# A helical minibinder against a TetR family transcriptional regulator

The target, a TetR family regulator from the Terrabacteria group: MAEPLTKEEILDAAEQVFRRFGLEKTSVVDVARLLNVSHGTLYRHYASKAELREAVAGRWLKSVSVPLSKIINEELSPVDKVKKWLNALITVKKTKAAEDPELFAVYSALAEDSVEIIKSHIHDLITQLEKIIEEGMKHKDVNTDNPHSLAAAIFYATARFHHPALSKEWSSPDIDKEFQLVWGLIQSGLKN

The starting binder, 64 residues long: PSVLDRLEMVAQRRNNIVALVIVAYLKRYGDEQSPELREAARALDDGDEDRALEAAEEALIRGM

Co-folded model of the target and the binder:
């Protein structure tokens, strides 16, 4: 008798199948075959290929957002937290792209298909920055009358450095200097 | 005028800094033929500026 199947085991298997065979050629049957379970067993967890894809995408996005959220509570100045948060986002994206480009491409394609999941993820990320900015307002380290708008502006102004569609640019020899120039403007804007 | 020029005019008139940042990104990296920017153009034609700016944001975050 097989052990009870967990959602994490299903998602791990789905990632392996997506990486090896691509999103278009993958079916729920392929994942069930890898796990050595019936299609019916897998169907009870995920009723469609679309549901499975969204669950895999959601887990990937949380692997980015959850570690970033821990920076909010670190013992750093609010301005240093913003910088660390941006660097951590950029680093996790660069690392995932460099270490497993096939899986990174799978997640980029999944993100293009999952508008509502992406909107929710981006809202969560901007909300994390907003919380750091609100702390900075309380400590008089950050001067703004609209912390949400400032967080969104910072997030979108740095998109070149963390948007997967621009990953080819991340290997440019000048990318770090360009980030430092943008950070200089952001740091100045936080005080003003 | 292009859809991005029209969006920029809306963002400027509203003094909407986030929208200006989004439009600047899209002018450099965006695809005006994307479904999101086509929706923005339709929203502008209908006079629905809120939907147009929302569609511009959706264009930026696509694949993020």
């Amino acid at each position: 008798m097989a052990e009870p199947l967990t959602k994490e085991e299903i998602l791990d298997a789905a990632e392996q199948v997506f990486r090896r065979f691509g999103l278009e050629k993958t079916s729920v049957v392929d994942v069930a075959r890898l796990l050595n379970v019936s299609h019916g067993t897998l169907y009870r967890h995920y009723a469609s290929k679309a549901e499975l894809r969204e669950a895999v995408a959601g887990r990937w996005l949380k692997s980015v957002s959850v570690p970033l959220s821990k920076i909010i509570n670190e013992e750093l100045s609010p301005v240093d937290k913003v910088k660390k948060w941006l660097n951590a986002l950029i680093t996790v994206k660069k690392t995932k792209a460099a270490e497993d480009p096939e899986l990174f491409a799978v997640y980029s394609a999944l993100a293009e298909d999952s508008v509502e999941i992406i909107k929710s993820h981006i809202h969560d990320l901007i909300t994390q920055l907003e919380k750091i900015i609100e702390e900075g307002m309380k400590h008089k380290d950050v001067n703004t009358d609209n912390p949400h708008s400032l967080a969104a502006a910072i997030f979108y102004a740095t998109a070149r450095f963390h948007h997967p569609a621009l990953s080819k640019e991340w290997s440019s020899p000048d990318i770090d200097k360009e980030f430092q120039l943008v950070w200089g403007l952001i740091q100045s804007g936080l005080k003003n | 005028p292009s859809v991005l020029d029209r969006l920029e005019m809306v963002a400027q008139r509203r003094n909407n800094i986030v929208a200006l940042v989004i439009v600047a990104y899209l002018k450099r990296y965006g695809d005006e033929q994307s479904p999101e920017l086509r929706e923005a153009a339709r929203a502008l034609d209908d006079g629905d500026e809120d939907r147009a700016l929302e569609a511009a944001e959706e264009a930026l975050i696509r694949g993020m």

The site was a mostly helical surface of the target. Y156 lay at its centre, with small residues such as A152, A157 and A159 nearby and the loop bearing H163 and L166 to one side. Another helical stretch supplied I118, K119 and I122. The binder approached with its second helix (V18, V21, I22, Y25 and Y29), its fourth helix (E54, E57, E58, L60 and I61) and a short tail ending in M64.

All structures and changes in binding described here were predicted by computation, and none was measured. Each candidate carried one or two swaps and was compared with the current lead, the best design up to that point.

## The fourth helix beside Y156 and K119

L60M, when placed in the starting binder, shifted predicted binding strongly in its favour. Like the leucine, the methionine lay against the target's Y156 and made a backbone hydrogen bond to H163. The differences appeared elsewhere: the binder's V18 reached A153 and its Y25 reached H163, while Y29 lost touch with R160 and M64 with A159. Methionine is longer than leucine, unbranched and more flexible, so it may have let the two helices settle more comfortably around Y156. This candidate became the current lead.

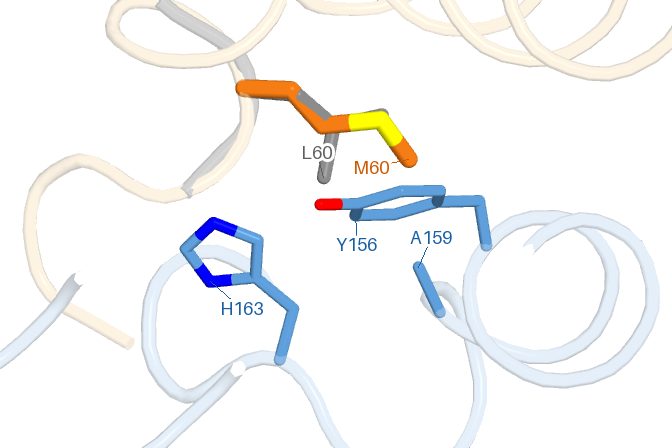
The L60M swap beside target residues Y156, A159 and H163, with the old side chain in gray, the new one in orange and the target's residues in blue. In every panel, a dashed line is a polar contact in that particular model; the text follows the consensus of the predictions, so the two can differ.

The predicted affinity of the candidate with E54Y and E58K decreased sharply. Both binder glutamates had formed salt bridges with the target's K119, and without them no reliable bound structure emerged. One acid had become a neutral aromatic and the other a base, which would be expected to repel the lysine. The loss of charge pairing was a likely cause, though the blame could not be divided between the swaps. Neither was kept.

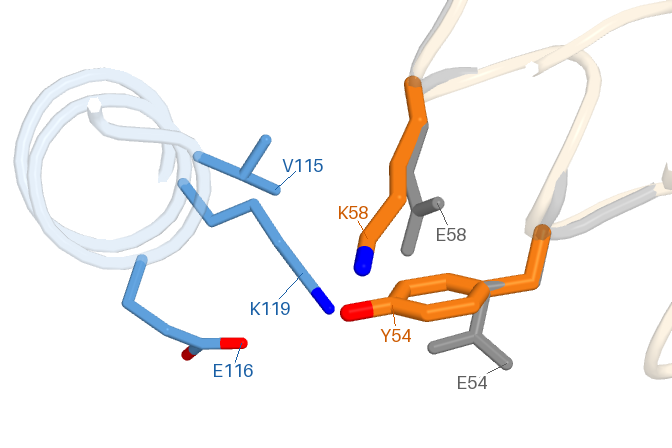
E54Y and E58K, laid onto the earlier design's pose, near target residues V115, E116 and K119.

## The margins of the interface

When K27Y was introduced into the current lead, modelled binding declined. Position 27, on the binder's second helix, had no consistent contact with the target as either lysine or tyrosine. The binder's Y29 even gained a hydrogen bond and side-chain contact with the target's E169. The contacts therefore did not explain the decline, and the lysine stayed.

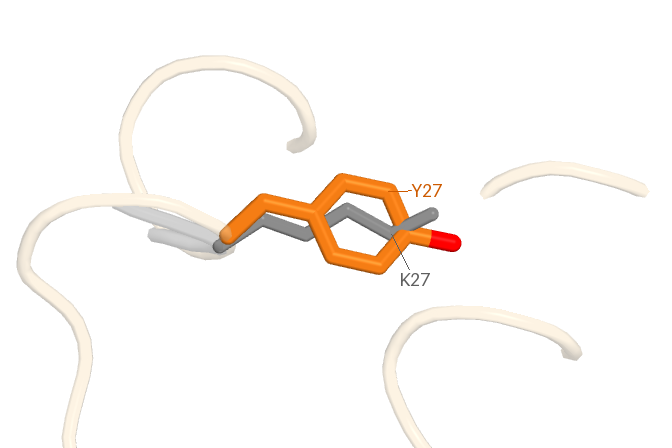
The K27Y swap, with no target residue close enough to be drawn.

Scoring E54K suggested poorer binding to the target. This swap on the fourth helix removed a salt bridge to K119, and the incoming lysine found no lasting partner. Since E58 remained, the result implied that one acid and one base served the target's lysine less well than a pair of acids. E54 was retained.

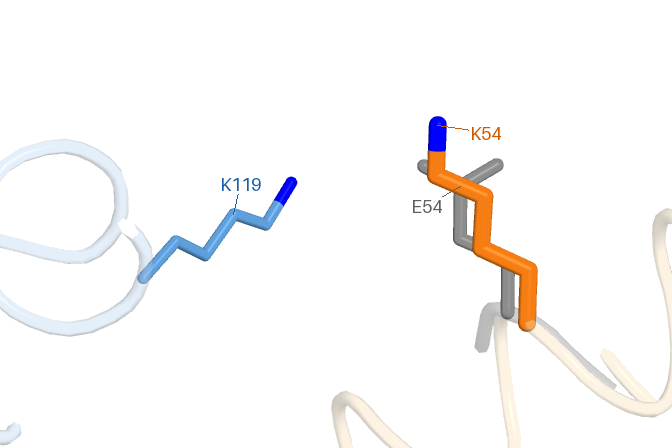
The E54K swap near the target's K119.

## The second helix at the H163 loop

The binder with Y25F and R28E was expected to bind about as avidly as the current lead. Phenylalanine at position 25 met the same target residues as tyrosine had, A159, H163 and L166, which suggested that the ring did the work and the hydroxyl was dispensable. R28 had been close to the like-charged R160 in the starting complex, but it had no stable contact in the current lead, and glutamate made none either. The pair was not carried forward.

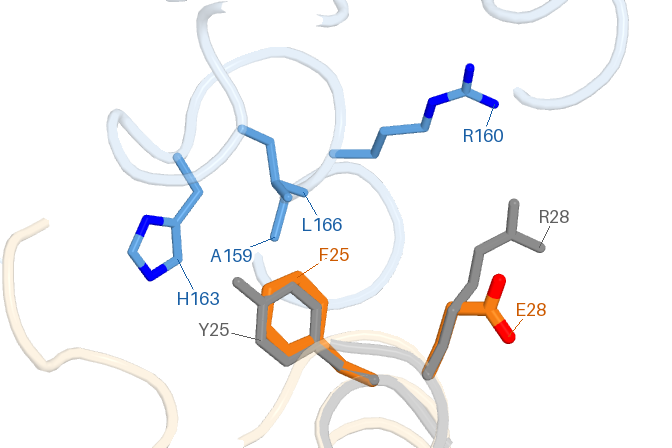
Y25F and R28E beside target residues A159, R160, H163 and L166.

Pairing Y25F with A59D brought an improvement in predicted binding. F25 again rested on A159, H163 and L166. Position 59, on the fourth helix, did not engage the target before or after, and the binder's R62 lost its backbone hydrogen bond to H163. These contacts offered no clear reason for the gain. Because Y25F had just appeared in a neutral pair, A59D might have contributed indirectly, but neither swap was tested alone. Both entered the current lead.

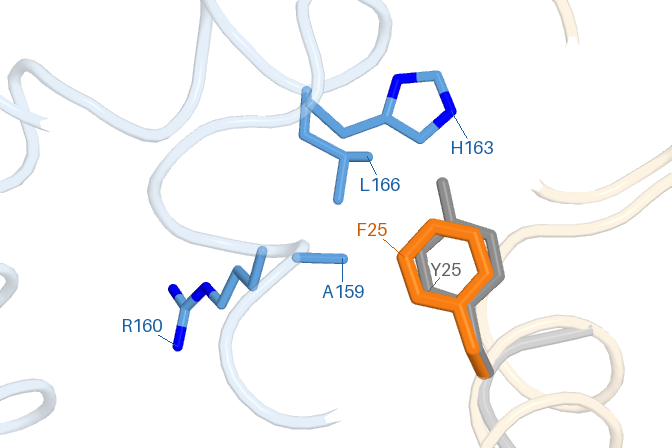
Y25F, from the candidate that also carried A59D, beside target residues A159, R160, H163 and L166.

## Around the ring of Y156

Placed in the current lead, E57H shifted predicted binding unfavourably. The glutamate on the fourth helix had both lain against the target's Y156 and hydrogen-bonded to it. Histidine did the same, although the binder's V18 lost its contact with A153. A charged carboxylate is generally a strong acceptor for a tyrosine hydroxyl, and the stiffer imidazole may have been a poorer partner or nudged the helices out of place. E57 stayed.

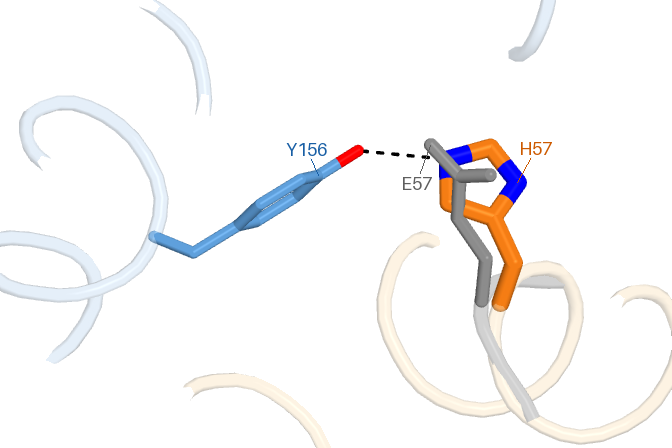
The E57H swap beside the target's Y156.

With I17M and I22L together, the computed affinity decreased. On the second helix, I17 had only grazed the target's A153, whereas methionine settled against both S149 and A153. Leucine at position 22 kept the isoleucine's contact with Y156. The added contact thus came with no net benefit. Either the longer methionine or the differently branched leucine might have disturbed the fit, and both swaps were dropped.

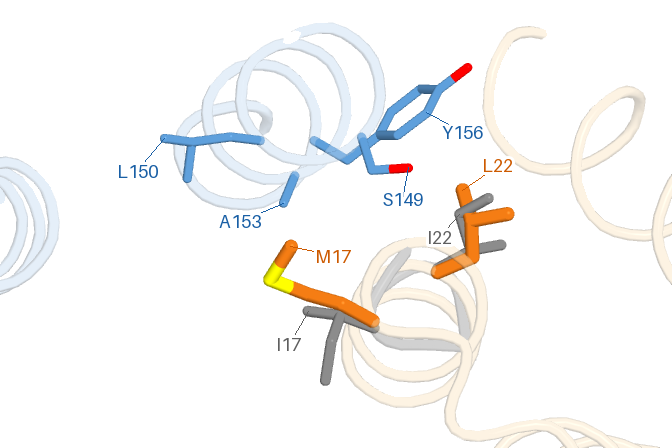
I17M and I22L near target residues S149, L150, A153 and Y156.

## The flanks at V115 and L166

When E58V was introduced, predicted binding held roughly steady. In the current lead, E58 lay against the target's V115 and K119 and formed a salt bridge with the latter. Valine kept only the V115 contact. This salt bridge therefore appeared expendable while E54 remained, perhaps because a nonpolar side chain suited V115 well enough to compensate. With nothing gained, E58 was left in place.

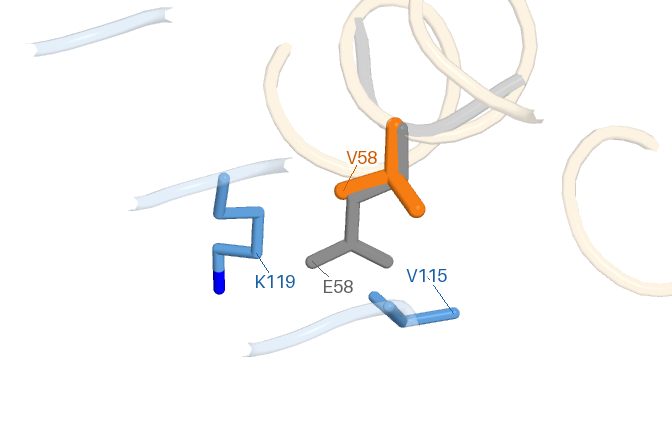
The E58V swap beside target residues V115 and K119.

Scoring Y29A with R62L suggested much poorer binding. Alanine at position 29 still touched the target's L166, though with far less surface than a tyrosine ring offers. In the binder's tail, R62 had rested against E112, and leucine reached both E112 and V115. The binder's R28 also gained a salt bridge with E169. These additions evidently did not make up for removing the ring, the positive charge near E112, or both. The candidate was set aside.

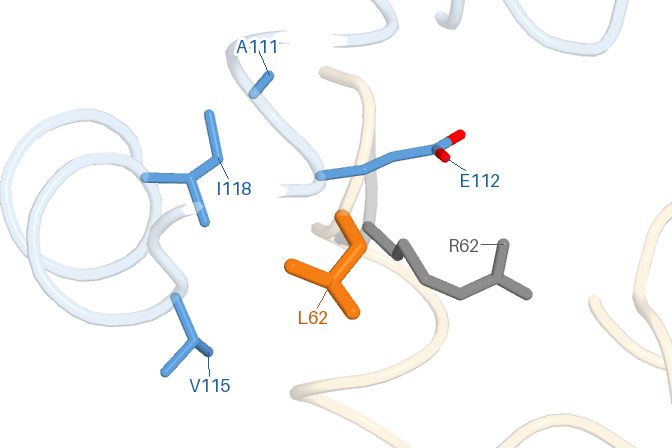
R62L, from the candidate that also carried Y29A, near target residues A111, E112, V115 and I118.

The binder with Y29E was predicted to bind less avidly than the current lead. Glutamate preserved the contact with L166 but brought a negative charge close to the target's E169. Repulsion and poorer cover for the nonpolar leucine were both plausible costs. The current lead kept its tyrosine.

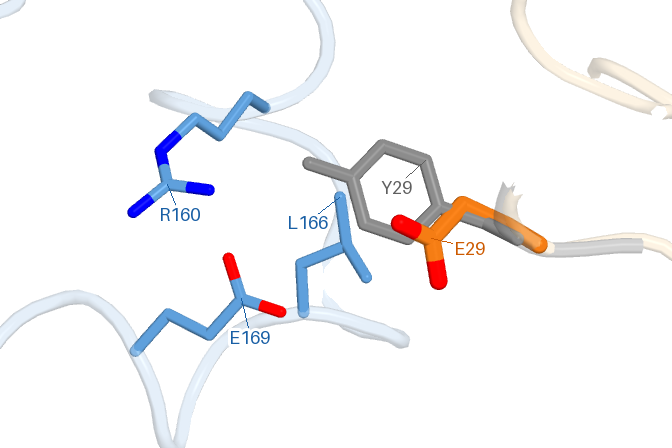
The Y29E swap among target residues R160, L166 and E169.

## The central patch and the binder's tail

Introducing V21M and M60Y produced a steep decline in predicted binding. The binder's V21 had sat against Y156 and A157, and M60 against Y156, with its backbone bonded to H163. The candidate could not be placed on the target with confidence, so its new contacts were unknown. Both swaps added bulk around the same target tyrosine, making crowding a reasonable inference, although either might have been responsible. Neither was adopted.

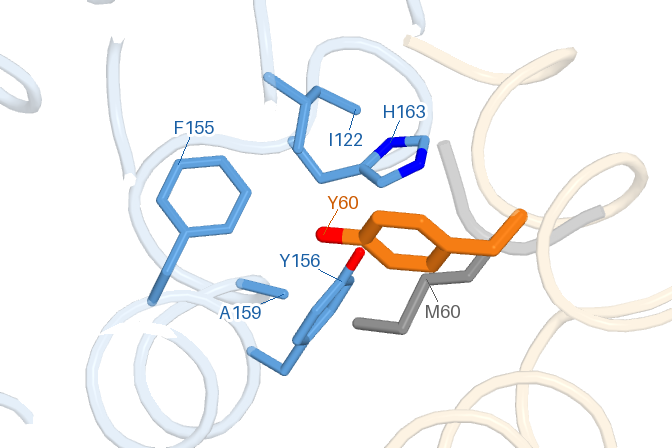
M60Y, from the candidate that also carried V21M, near target residues I122, F155, Y156, A159 and H163.

R62N, placed alone in the current lead, shifted modelled binding very unfavourably. Arginine had lain against the target's E112, and with asparagine there was no dependable bound pose. Although no salt bridge had been seen, a long, positively charged side chain probably suited this acidic neighbourhood better than a short, neutral one. The result also raised the possibility that losing R62 had accounted for much of the decline with Y29A and R62L. Arginine was retained.

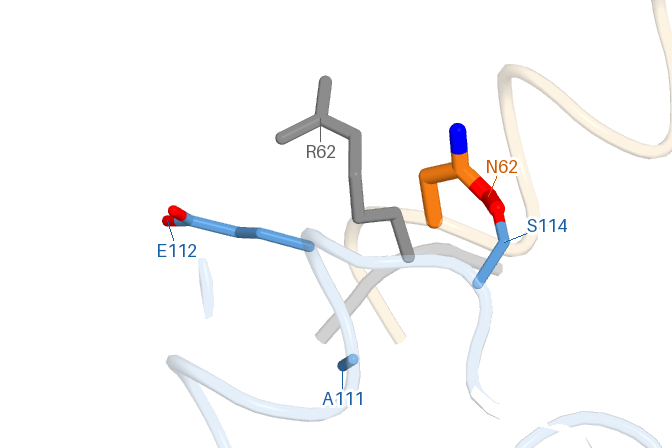
The R62N swap near target residues A111, E112 and S114.

The predicted affinity of the candidate with F25I and E57A fell steeply. F25 had covered A159, H163 and L166, while E57 had supplied a hydrogen bond to Y156. No trustworthy complex was obtained after the swaps. Isoleucine lacks the broad face of a ring and alanine has no side-chain hydrogen bond to offer, so both helices probably lost support, in unknown proportions. The current lead was unchanged.

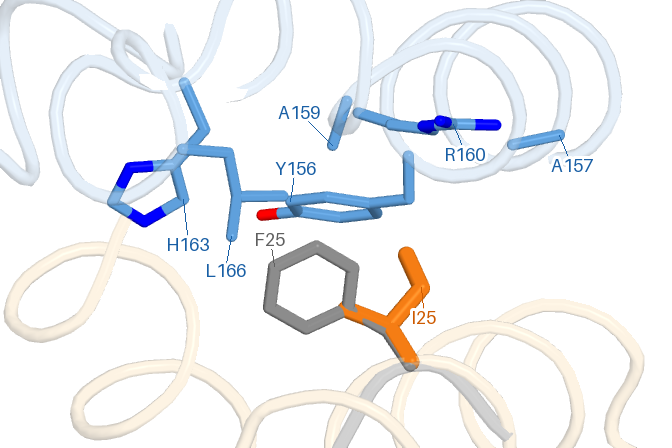
F25I, from the candidate that also carried E57A, laid onto the earlier design's pose near target residues Y156, A159, H163 and L166.

When M60E and R62Q were introduced together, computed binding declined greatly. The methionine had adjoined Y156 and the arginine E112, but the candidate's placement was too uncertain to show what replaced those contacts. Glutamate put a charge where nonpolar side chains had served, and glutamine removed the charge at position 62. Given the outcome of R62N, the second swap could have been enough by itself. Both were discarded.

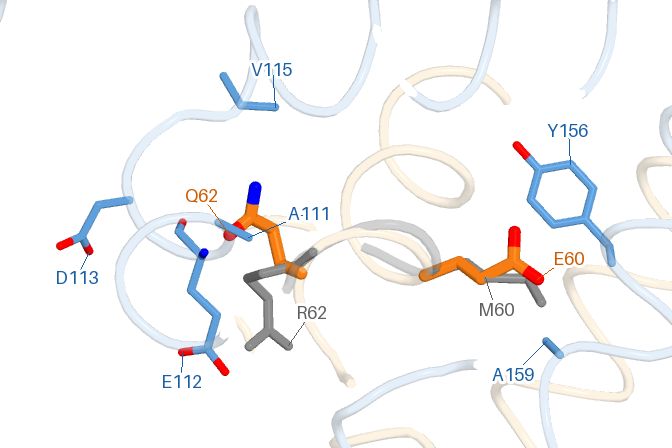
M60E and R62Q, laid onto the earlier design's pose, near target residues E112, V115, Y156 and A159.

Scoring M60V suggested poorer binding to the target. Valine kept the contact with Y156 and the backbone bond to H163. The binder's Y29 regained R160, and R62 recovered its backbone bond to H163, as in the starting complex. Valine is short, however, and its branching next to the backbone is less suited to a helix. Since methionine had also outperformed leucine, reach and flexibility seemed to matter here beyond hydrophobicity alone. M60 stayed.

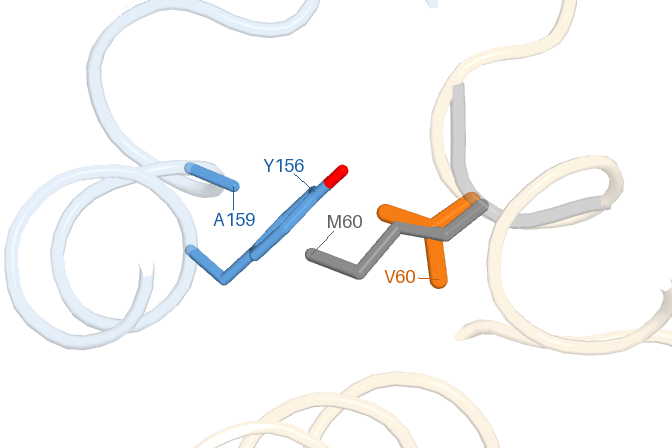
The M60V swap beside target residues Y156 and A159.

## The assembled interface

The best design overall carried Y25F, A59D and L60M. It was predicted to bind far better than the starting binder, and its interface was modelled with confidence.

Its sequence: PSVLDRLEMVAQRRNNIVALVIVAFLKRYGDEQSPELREAARALDDGDEDRALEAAEEDMIRGM

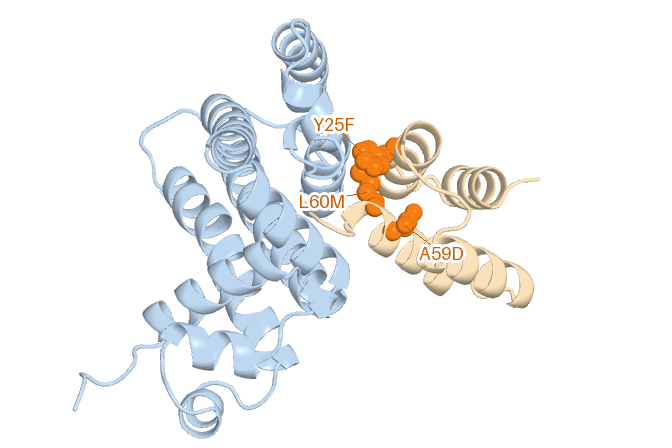
The whole final complex, with the target in pale blue, the binder in pale orange and the side chains that differ from the start as orange spheres.

The predictions favoured a binder that enclosed the target's Y156 with nonpolar side chains at positions 18, 21, 22, 60 and 61 and offered it a hydrogen bond from E57. Methionine did better than leucine or valine at position 60. I61 and M64 extended the nonpolar surface towards I118, I122 and F155, though neither was varied. Beside the H163 loop, the preferred designs had aromatic rings at positions 25 and 29, with phenylalanine or tyrosine serving at 25.

At the edges, the predictions favoured an acid at position 54 for the target's K119 and arginine at position 62 beside E112, while position 58 tolerated either glutamate or valine. D59 and K27 belonged to the best design without any evident role in contact. The changes to avoid were a positive charge facing K119, an acid at position 29 near E169, the loss of R62 and, on the evidence of paired swaps only, added bulk or charge at the centre around Y156.